The target was a pilin from Gammaproteobacteria, one of the subunits from which bacteria build pili. The site, approached by an antibody Fv, covered a face of strands and the neighbouring loops toward the pilin's C terminus.

Target sequence: MQRAHAEVAAYKSAVEEYLSKGQTSITNTELGYTPSNVTATAGGDIASFIADGSGSLEVTMGGNASPLVSGARITVLRSAEGVWSCDVDESGAASWRDSYMPAGCF

Starting Fv: VH: QVQLQQSGPRLVRPSQTLSLTCAISGDSVSSSRVAWSWIRQSPSRGLEWLGRTLYTELWVNDYAVSVKSRITVNPDTSRNQFTLQLNSVTPEDTALYYCARYNKKRDPGRRSQSYYWGQGTLVTVSS VL: QSALTQPASVSGSPGQSITISCTGTSSDVGKLRLVNWYQQHPDKAPKVLLYEDSRRASGVSSRFSGSKSGNTASLTISGLQAEDQADYHCSSLASPSYTVFGGGTKLTVL

Predicted complex (target, then binder):
């Protein structure tokens, strides 16, 4: 969980650069996104942003990740004011425990 | 057992600030995996999520786009409560205001990822 | 105004089954994610019935069931009773950070 969070969060600066140019449709190629061996294969772009600059980067746990966390989703969110936060949707991980939560994620 | 007790004025004049308080018992406003939210209800717009505050090593606030320029939600750890401030109100802000607890903790056989609502406060905005 | 569409009203007789729909959109704001259902009696706060599409909250009768297919979620009430007369609201996460609600459905028990 913590590694996947750190890997996704590393793309924040690329997002900020594209948003400063007024671009909200940001492809995985434009991000320089490199798939992780602890996340599921992305079915599309991990970035989703709208005109006010709010949006997210989202990945799902999978690949070589523990079966205990596989299916959990990590979302790194940006507010319209440029404040970043982290959210985890654990509903896809049947054996989830709150101890798996990355530091600073909700 | 978590309880939410709302308080605040029921009449506010246009252009003034609407302020409401939600006192919490049975939980902490800084509790992990919990977001403290404000939702309002009117006959014309139904239920409308306004914003939230939550703690994840720092305080995070999220607001609905429709009110983000006018809204503030503040936690108060010393009194174990959170507040709503909505600036520059108009008669369109007349509604039944609820505070609500959104619990994201996942426990077998327990409620998860749902709102628990306060009793509601009807606020009228008129001259 | 609401991102989620519900019928304004439904009705049924005691003992019948009724279904209330909640339809999202293909856009990120209106797309259904985890759907909750809330029951609201007159002059009362809403109370959760179902969460995570189909899971019943503690103390909720098995007469209440939920399902989701595509961008439509459904609340089914079997064995309809007089006390089921209330407003019913669906909700979904527009993103992890905020909630959208349906317009609400008034259930009348005839």
């Amino acid at each position: 969980m913590q590694r996947a969070h750190a890997e996704v969060a590393a793309y924040k600066s690329a997002v900020e650069e594209y948003l400063s140019k007024g671009q909200t449709s940001i492809t995985n190629t434009e991000l320089g996104y490199t798939p992780s061996n602890v996340t599921a294969t992305a079915g599309g772009d991990i970035a989703s942003f709208i005109a006010d600059g709010s949006g997210s980067l989202e990945v799902t746990m999978g690949g070589n990740a523990s079966p205990l966390v596989s299916g959990a989703r990590i979302t790194v969110l940006r507010s319209a004011e440029g404040v970043w936060s982290c959210d985890v949707d654990e509903s896809g991980a049947a054996s989830w425990r709150d101890s798996y939560m990355p530091a600073g994620c909700f | 057992q978590v309880q939410l007790q709302q308080s605040g004025p029921r009449l506010v004049r246009p252009s003034q600030t609407l302020s409401l308080t939600c006192a919490i018992s049975g939980d902490s406003v800084s509790s992990s995996r919990v977001a403290w939210s404000w939702i309002r209800q009117s006959p014309s717009r139904g239920l409308e999520w306004l914003g939230r505050t939550l703690y994840t090593e720092l305080w995070v606030n999220d607001y609905a786009v429709s009110v983000k320029s006018r809204i503030t939600v503040n936690p108060d750890t010393s009194r174990n409560q959170f507040t709503l401030q909505l600036n520059s109100v108009t008669p369109e802000d007349t509604a039944l205001y609820y505070c609500a607890r959104y619990n994201k903790k996942r426990d077998p056989g327990r409620r998860s990822q749902s709102y628990y609502w306060g009793q509601g406060t009807l606020v009228t905005v008129s001259s | 105004q609401s991102a989620l569409t519900q019928p304004a009203s439904v009705s049924g007789s005691p003992g019948q089954s009724i279904t209330i729909s909640c339809t999202g959109t293909s856009s990120d704001v209106g797309k259904l994610r985890l759907v909750n259902w809330y029951q609201q009696h007159p002059d009362k706060a809403p109370k959760v019935l179902l969460y995570e599409d189909s899971r019943r909250a503690s103390g909720v009768s098995s007469r209440f069931s939920g399902s989701k297919s595509g961008n439509t979620a459904s609340l089914t009430i079997s064995g309809l009773q007089a006390e089921d007369q209330a407003d019913y609201h669906c909700s979904s996460l527009a993103s992890p950070s905020y909630t959208v609600f349906g317009g609400g459905t008034k259930l009348t028990v005839l």

Residues were numbered sequentially along each chain, without an antibody numbering scheme. On the target, the strands presented Thr75, Leu77, Asp87 and Asp89, one loop carried Glu90 and Ser91, and the chain ended in Gly104, Cys105 and Phe106. All structures and outcomes came from computational prediction, and none was confirmed by experiment.

The first design carried heavy K104W and was far inferior to the starting baseline by the score. In CDR-H3, heavy Lys104 had formed a salt bridge with target Asp87, hydrogen-bonded to the backbone of target Val88 and Phe106, and lain against Phe106. With tryptophan, the Fv could not be placed reliably. A bulky neutral ring probably could not replace an amine that served both a carboxylate and backbone oxygens.

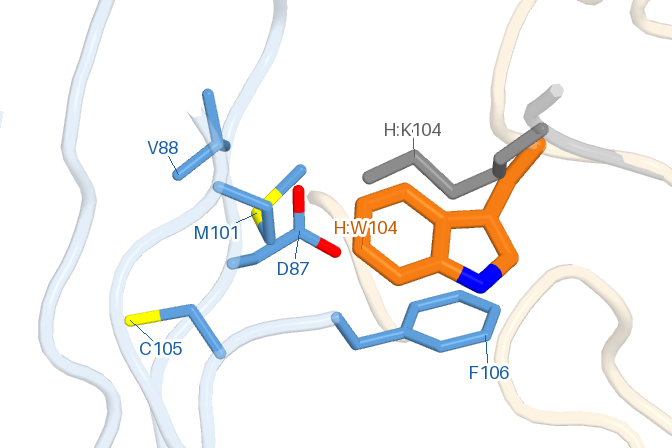
Heavy K104W is laid onto the earlier design's pose near target Asp87, Val88 and Phe106, with the old side chain gray, the new one orange and target residues blue. The close-ups each come from a single predicted structure, whose polar contacts are dashed; the text goes by what most predictions agree on, which may be fewer bonds.

Light L34H, in CDR-L1, was predicted to improve binding. Leucine had only grazed target Asp89 and Ser91, whereas histidine rested against Ser91 and hydrogen-bonded to it. A compact polar ring seemed to suit this polar patch better than a hydrocarbon side chain. The design became the baseline.

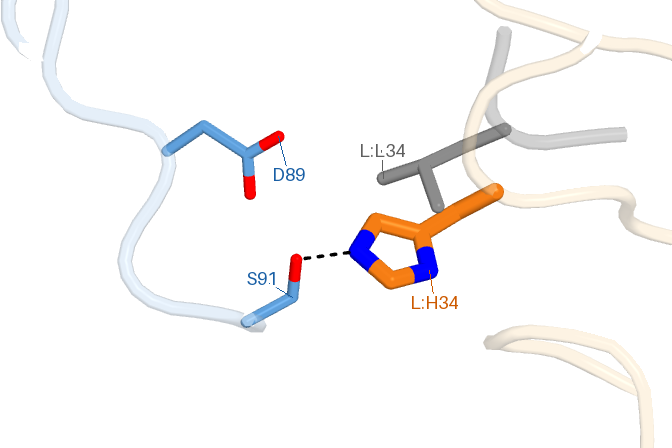
Light L34H is shown beside target Asp89 and Ser91.

With light Y98Q, predicted affinity increased, and the substitution was carried forward. Neither tyrosine nor glutamine at this CDR-L3 position made a persistent contact with the target, so the contacts did not explain the gain.

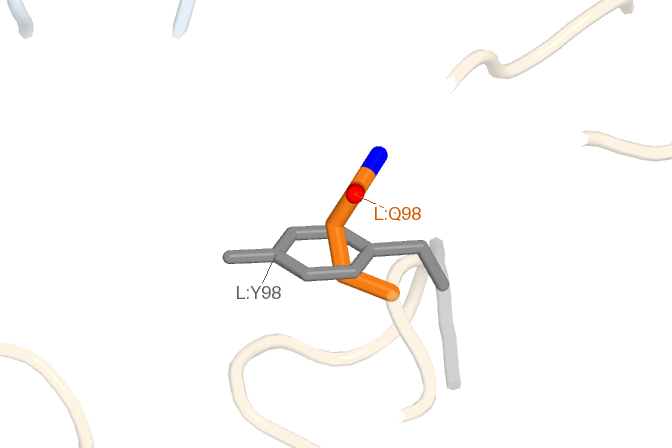
Light Y98Q is shown with no target residue close enough to be drawn.

Heavy K104V greatly underperformed the baseline in silico and yielded no dependable binding geometry. Valine, short and nonpolar, could supply neither the lysine's charge for target Asp87 nor its hydrogen bonds to the target backbone. Since a small and a large replacement had both fared badly, the likely requirement was a positive charge with enough reach. Lysine stayed.

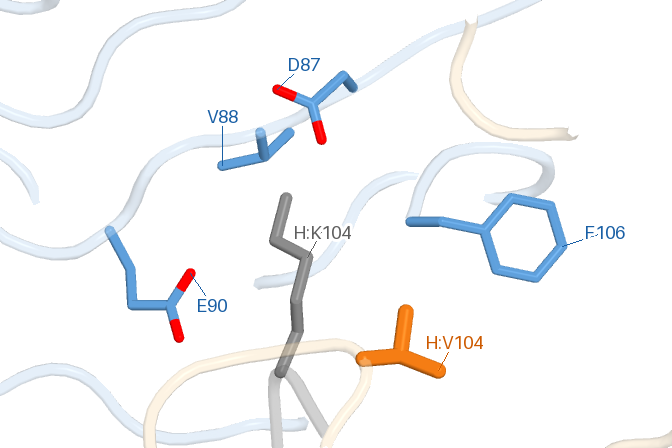
Heavy K104V is shown with target Asp87, Val88, Glu90 and Phe106.

The design with heavy R52Y, in CDR-H2, was a much poorer predicted binder and was set aside. Arginine had made only marginal contact with target Phe106, yet the tyrosine variant gave no trustworthy model of the complex. So faint a contact did not account for the loss, although the arginine may have helped to organize the surrounding antibody loops.

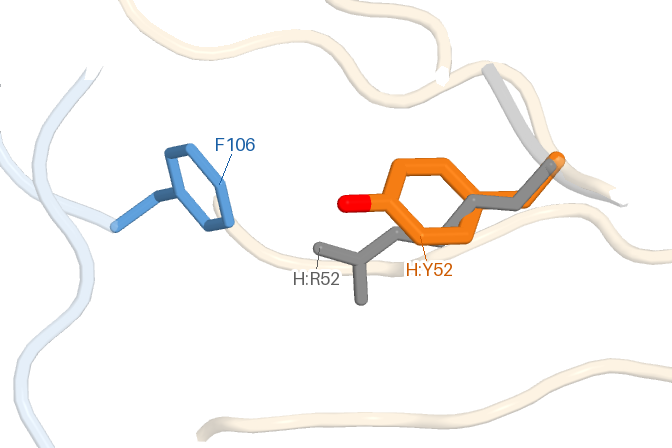
Heavy R52Y is shown near target Phe106.

Heavy A35Y was predicted to impair binding and was not kept. The CDR-H1 alanine had sat against target Phe106. With tyrosine, the Fv adopted a different pose, in which the new ring merely brushed target Asp87. The small alanine had probably left room for the target's terminal phenyl ring that tyrosine took away.

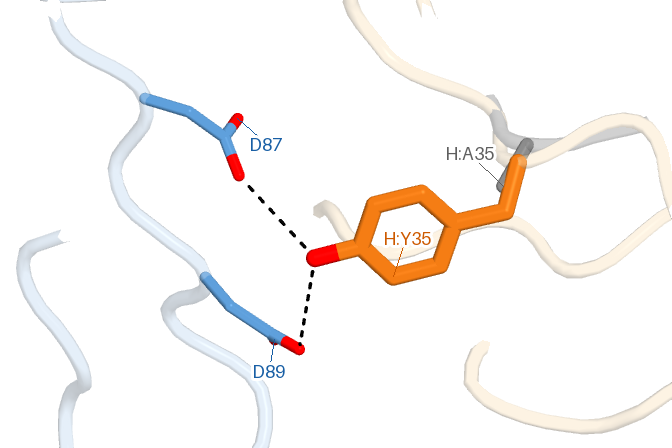
Heavy A35Y is shown near target Asp87 and Asp89, with the old binder laid onto the new pose.

Heavy R52H and light P96G were introduced together, and predicted affinity decreased sharply. In the baseline, heavy Arg52 had skimmed target Phe106, while light Pro96 in CDR-L3 had lain on target Thr75 and Asp87. The variant had no reliable placement. Glycine may have removed packing surface and loosened the loop, but the effects of the two substitutions could not be separated. Both were dropped.

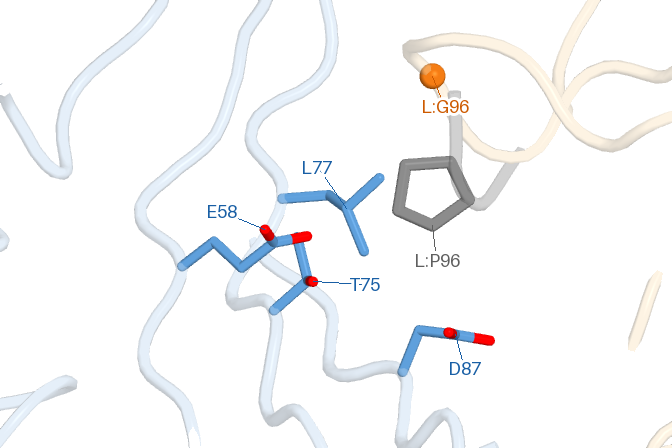
Light P96G is laid onto the earlier design's pose beside target Glu58, Thr75, Leu77 and Asp87.

Heavy V34M left predicted affinity essentially unchanged, so the baseline kept valine. Both side chains at this CDR-H1 position only just reached target Phe106. Elsewhere, light Pro96 lost its packing against target Asp87 at no evident net cost. The position appeared peripheral enough to accept either hydrophobic residue.

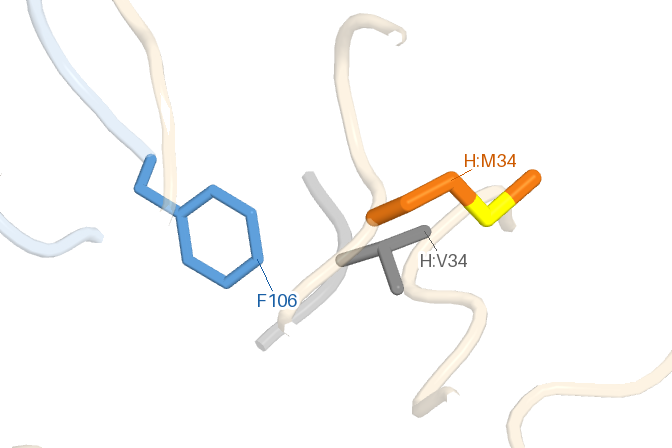
Heavy V34M is shown near target Phe106.

The design carrying heavy L54F, in CDR-H2, was inferior by the score, and leucine was retained. Phenylalanine packed against target Phe106 as leucine had, but light Pro96 came away from target Thr75 and Asp87. The larger, stiffer ring may have shifted the Fv enough to disturb the light chain's fit on the strands.

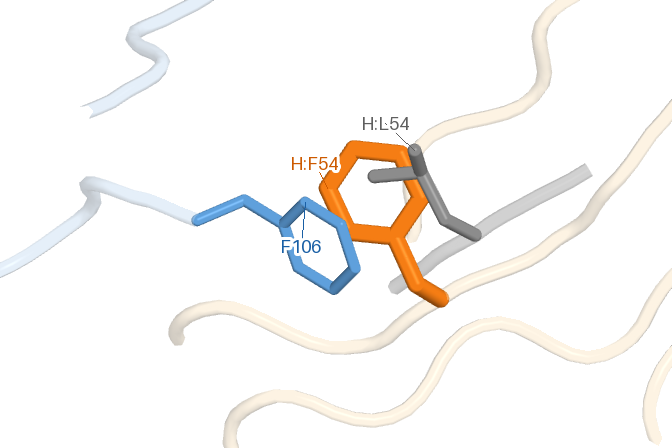
Heavy L54F is shown beside target Phe106.

Pairing light R33Y with light P96G was predicted to impair binding severely, and neither was adopted. Light Arg33 in CDR-L1 had formed a salt bridge with target Glu58, despite lying near the positive target Arg73, and light Pro96 had rested on target Thr75 and Asp87. No convincing complex emerged for the variant. Both designs containing light P96G had now done badly, which cast suspicion on glycine, but each had carried another substitution that could have been responsible.

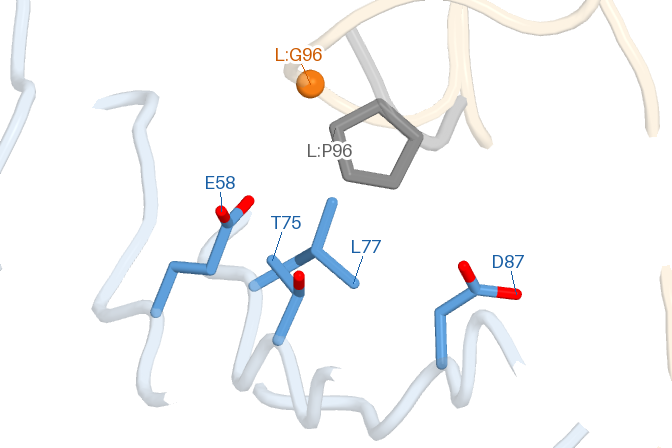
Light P96G is shown with target Glu58, Thr75, Leu77 and Asp87.

Heavy D107Y, in CDR-H3, underperformed by a wide margin in silico and was discarded. The aspartate had packed against target Asp98 and hydrogen-bonded to its backbone, even though this brought like charges together. With tyrosine, the binding mode became uncertain. The hydrogen bond, or the loop shape that aspartate supported, may have been worth more than relief from the repulsion.

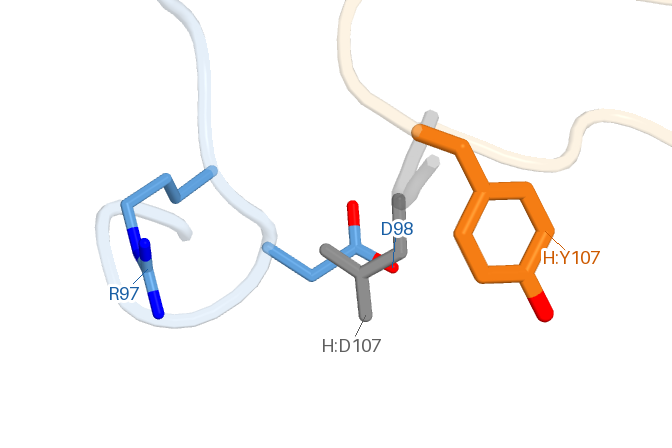
Heavy D107Y is shown near target Arg97 and Asp98.

Heavy E57D gave a better predicted binder, which became the baseline. This CDR-H2 residue lay against target Gly104 before and after, while heavy Arg33 in CDR-H1 gained a hydrogen bond to the backbone of target Val88. Removing a methylene while keeping the charge perhaps let the heavy chain settle more closely against the target.

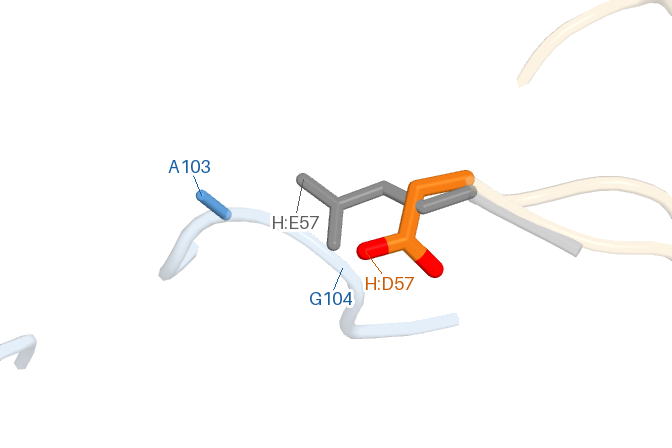
Heavy E57D is shown beside target Ala103 and Gly104.

Predicted affinity decreased with light H34Y, so histidine remained. In this baseline, it had hydrogen-bonded to target Asp89 and Ser91 and packed against Asp89, whereas tyrosine only leaned on Ser91. The longer phenol side chain seemed a poorer fit for a patch that accommodated the smaller imidazole.

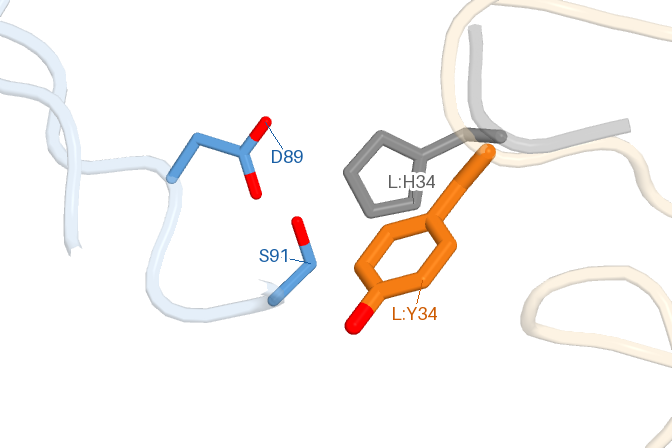
Light H34Y is shown with target Asp89 and Ser91.

A design combining heavy P108G and heavy Q113R, both in CDR-H3, outperformed the baseline in silico and replaced it. Heavy position 108 had no lasting target contact as either residue. Heavy Gln113 had scarcely reached target Glu90, but arginine formed salt bridges with target Asp89 and Glu90, and heavy Arg33 gained packing against target Asp98. Added positive charge at this acidic patch was a plausible cause, although a contribution from the more flexible glycine could not be excluded.

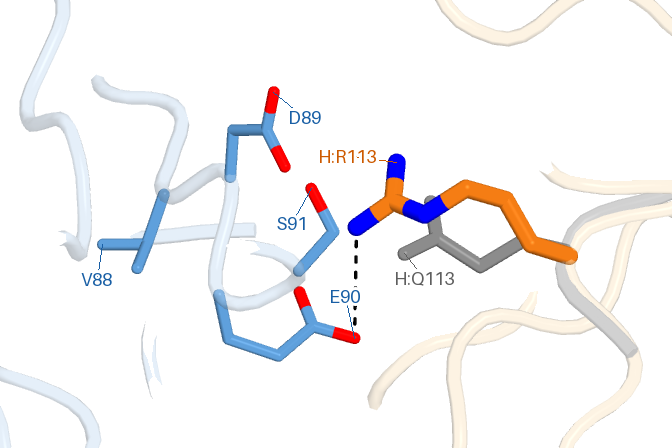
Heavy Q113R is shown with target Val88, Asp89, Glu90 and Ser91.

Light H34Y, made on the updated baseline, was far inferior by the score and was rejected. This time tyrosine preserved the histidine's hydrogen bonds to target Asp89 and Ser91 and packed against both residues. Elsewhere, heavy Val60 gained contact with target Ser85, while heavy Arg33 lost its packing on target Asp98. The local contacts did not explain so large a drop. Fitting in the larger ring may have carried a cost across the interface even with its hydrogen bonds satisfied.

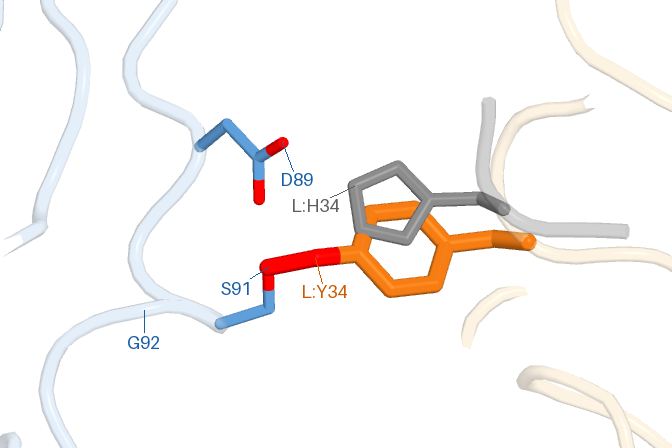
Light H34Y is shown with target Asp89, Ser91 and Gly92.

Heavy T56M, in CDR-H2, produced a much poorer predicted binder, and threonine was kept. Threonine had nestled against target Gly104 and Phe106, and methionine extended that contact to target Ser85 and Cys105. However, packing was lost between heavy Asp57 and target Gly104, and between heavy Arg33 and target Asp98. The longer side chain probably made its new contacts by displacing other parts of the interface.

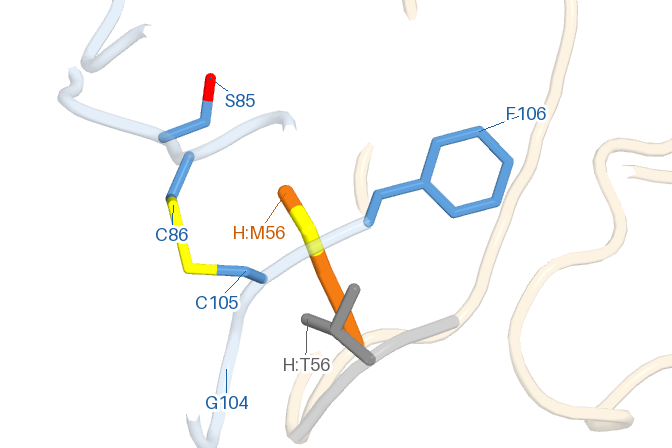
Heavy T56M is shown with target Ser85, Gly104, Cys105 and Phe106.

Heavy R113K was about level with the baseline by the score, and arginine stayed. Lysine made the same salt bridges with target Asp89 and Glu90, and heavy Val60 picked up contact with target Ser85. This suggested that either long, positively charged side chain could serve the position.

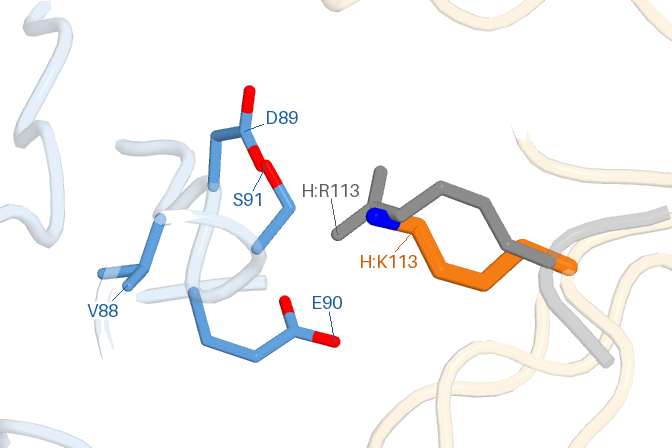
Heavy R113K is shown with target Val88, Asp89, Glu90 and Ser91.

The best design overall carried light L34H and Y98Q together with heavy E57D, P108G and Q113R. It was a far better predicted binder than the start, and its interface was modelled with confidence.

Final Fv: VH: QVQLQQSGPRLVRPSQTLSLTCAISGDSVSSSRVAWSWIRQSPSRGLEWLGRTLYTDLWVNDYAVSVKSRITVNPDTSRNQFTLQLNSVTPEDTALYYCARYNKKRDGGRRSRSYYWGQGTLVTVSS VL: QSALTQPASVSGSPGQSITISCTGTSSDVGKLRHVNWYQQHPDKAPKVLLYEDSRRASGVSSRFSGSKSGNTASLTISGLQAEDQADYHCSSLASPSQTVFGGGTKLTVL

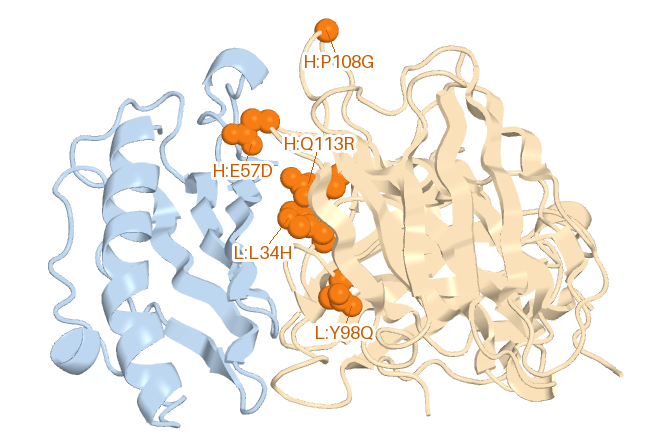
The whole final complex is shown with the target pale blue, the binder pale orange and the side chains that differ from the start as orange spheres.

Taken together, the predictions favored long, positively charged side chains facing the target's acidic residues. Heavy Lys104 engaged target Asp87 and the nearby backbone, and arginine or lysine at heavy 113 paired with target Asp89 and Glu90. In the final model, heavy Arg33 also bridged to target Glu90 and Asp98, heavy Arg106 to target Glu90, heavy Lys68 to target Glu81, and light Arg33 to target Glu58 and Asp89, though none of these was varied alone.

Around target Gly104 and Phe106, the predictions favored side chains of modest size: heavy Ala35, Leu54, Thr56 and Asp57. In the light chain, they preferred a compact hydrogen-bonding histidine at 34 facing target Asp89 and Ser91 and, for no visible reason, glutamine at 98. Light Pro96 covered target Thr75, Leu77 and Asp87 and seemed worth keeping, on the evidence of paired substitutions only. The predictions argued against removing the charge at heavy 104, adding bulk at heavy 35, 54 or 56, placing tyrosine at light 34, and replacing heavy Arg52 or Asp107 merely because their contacts looked faint or electrostatically unfavorable.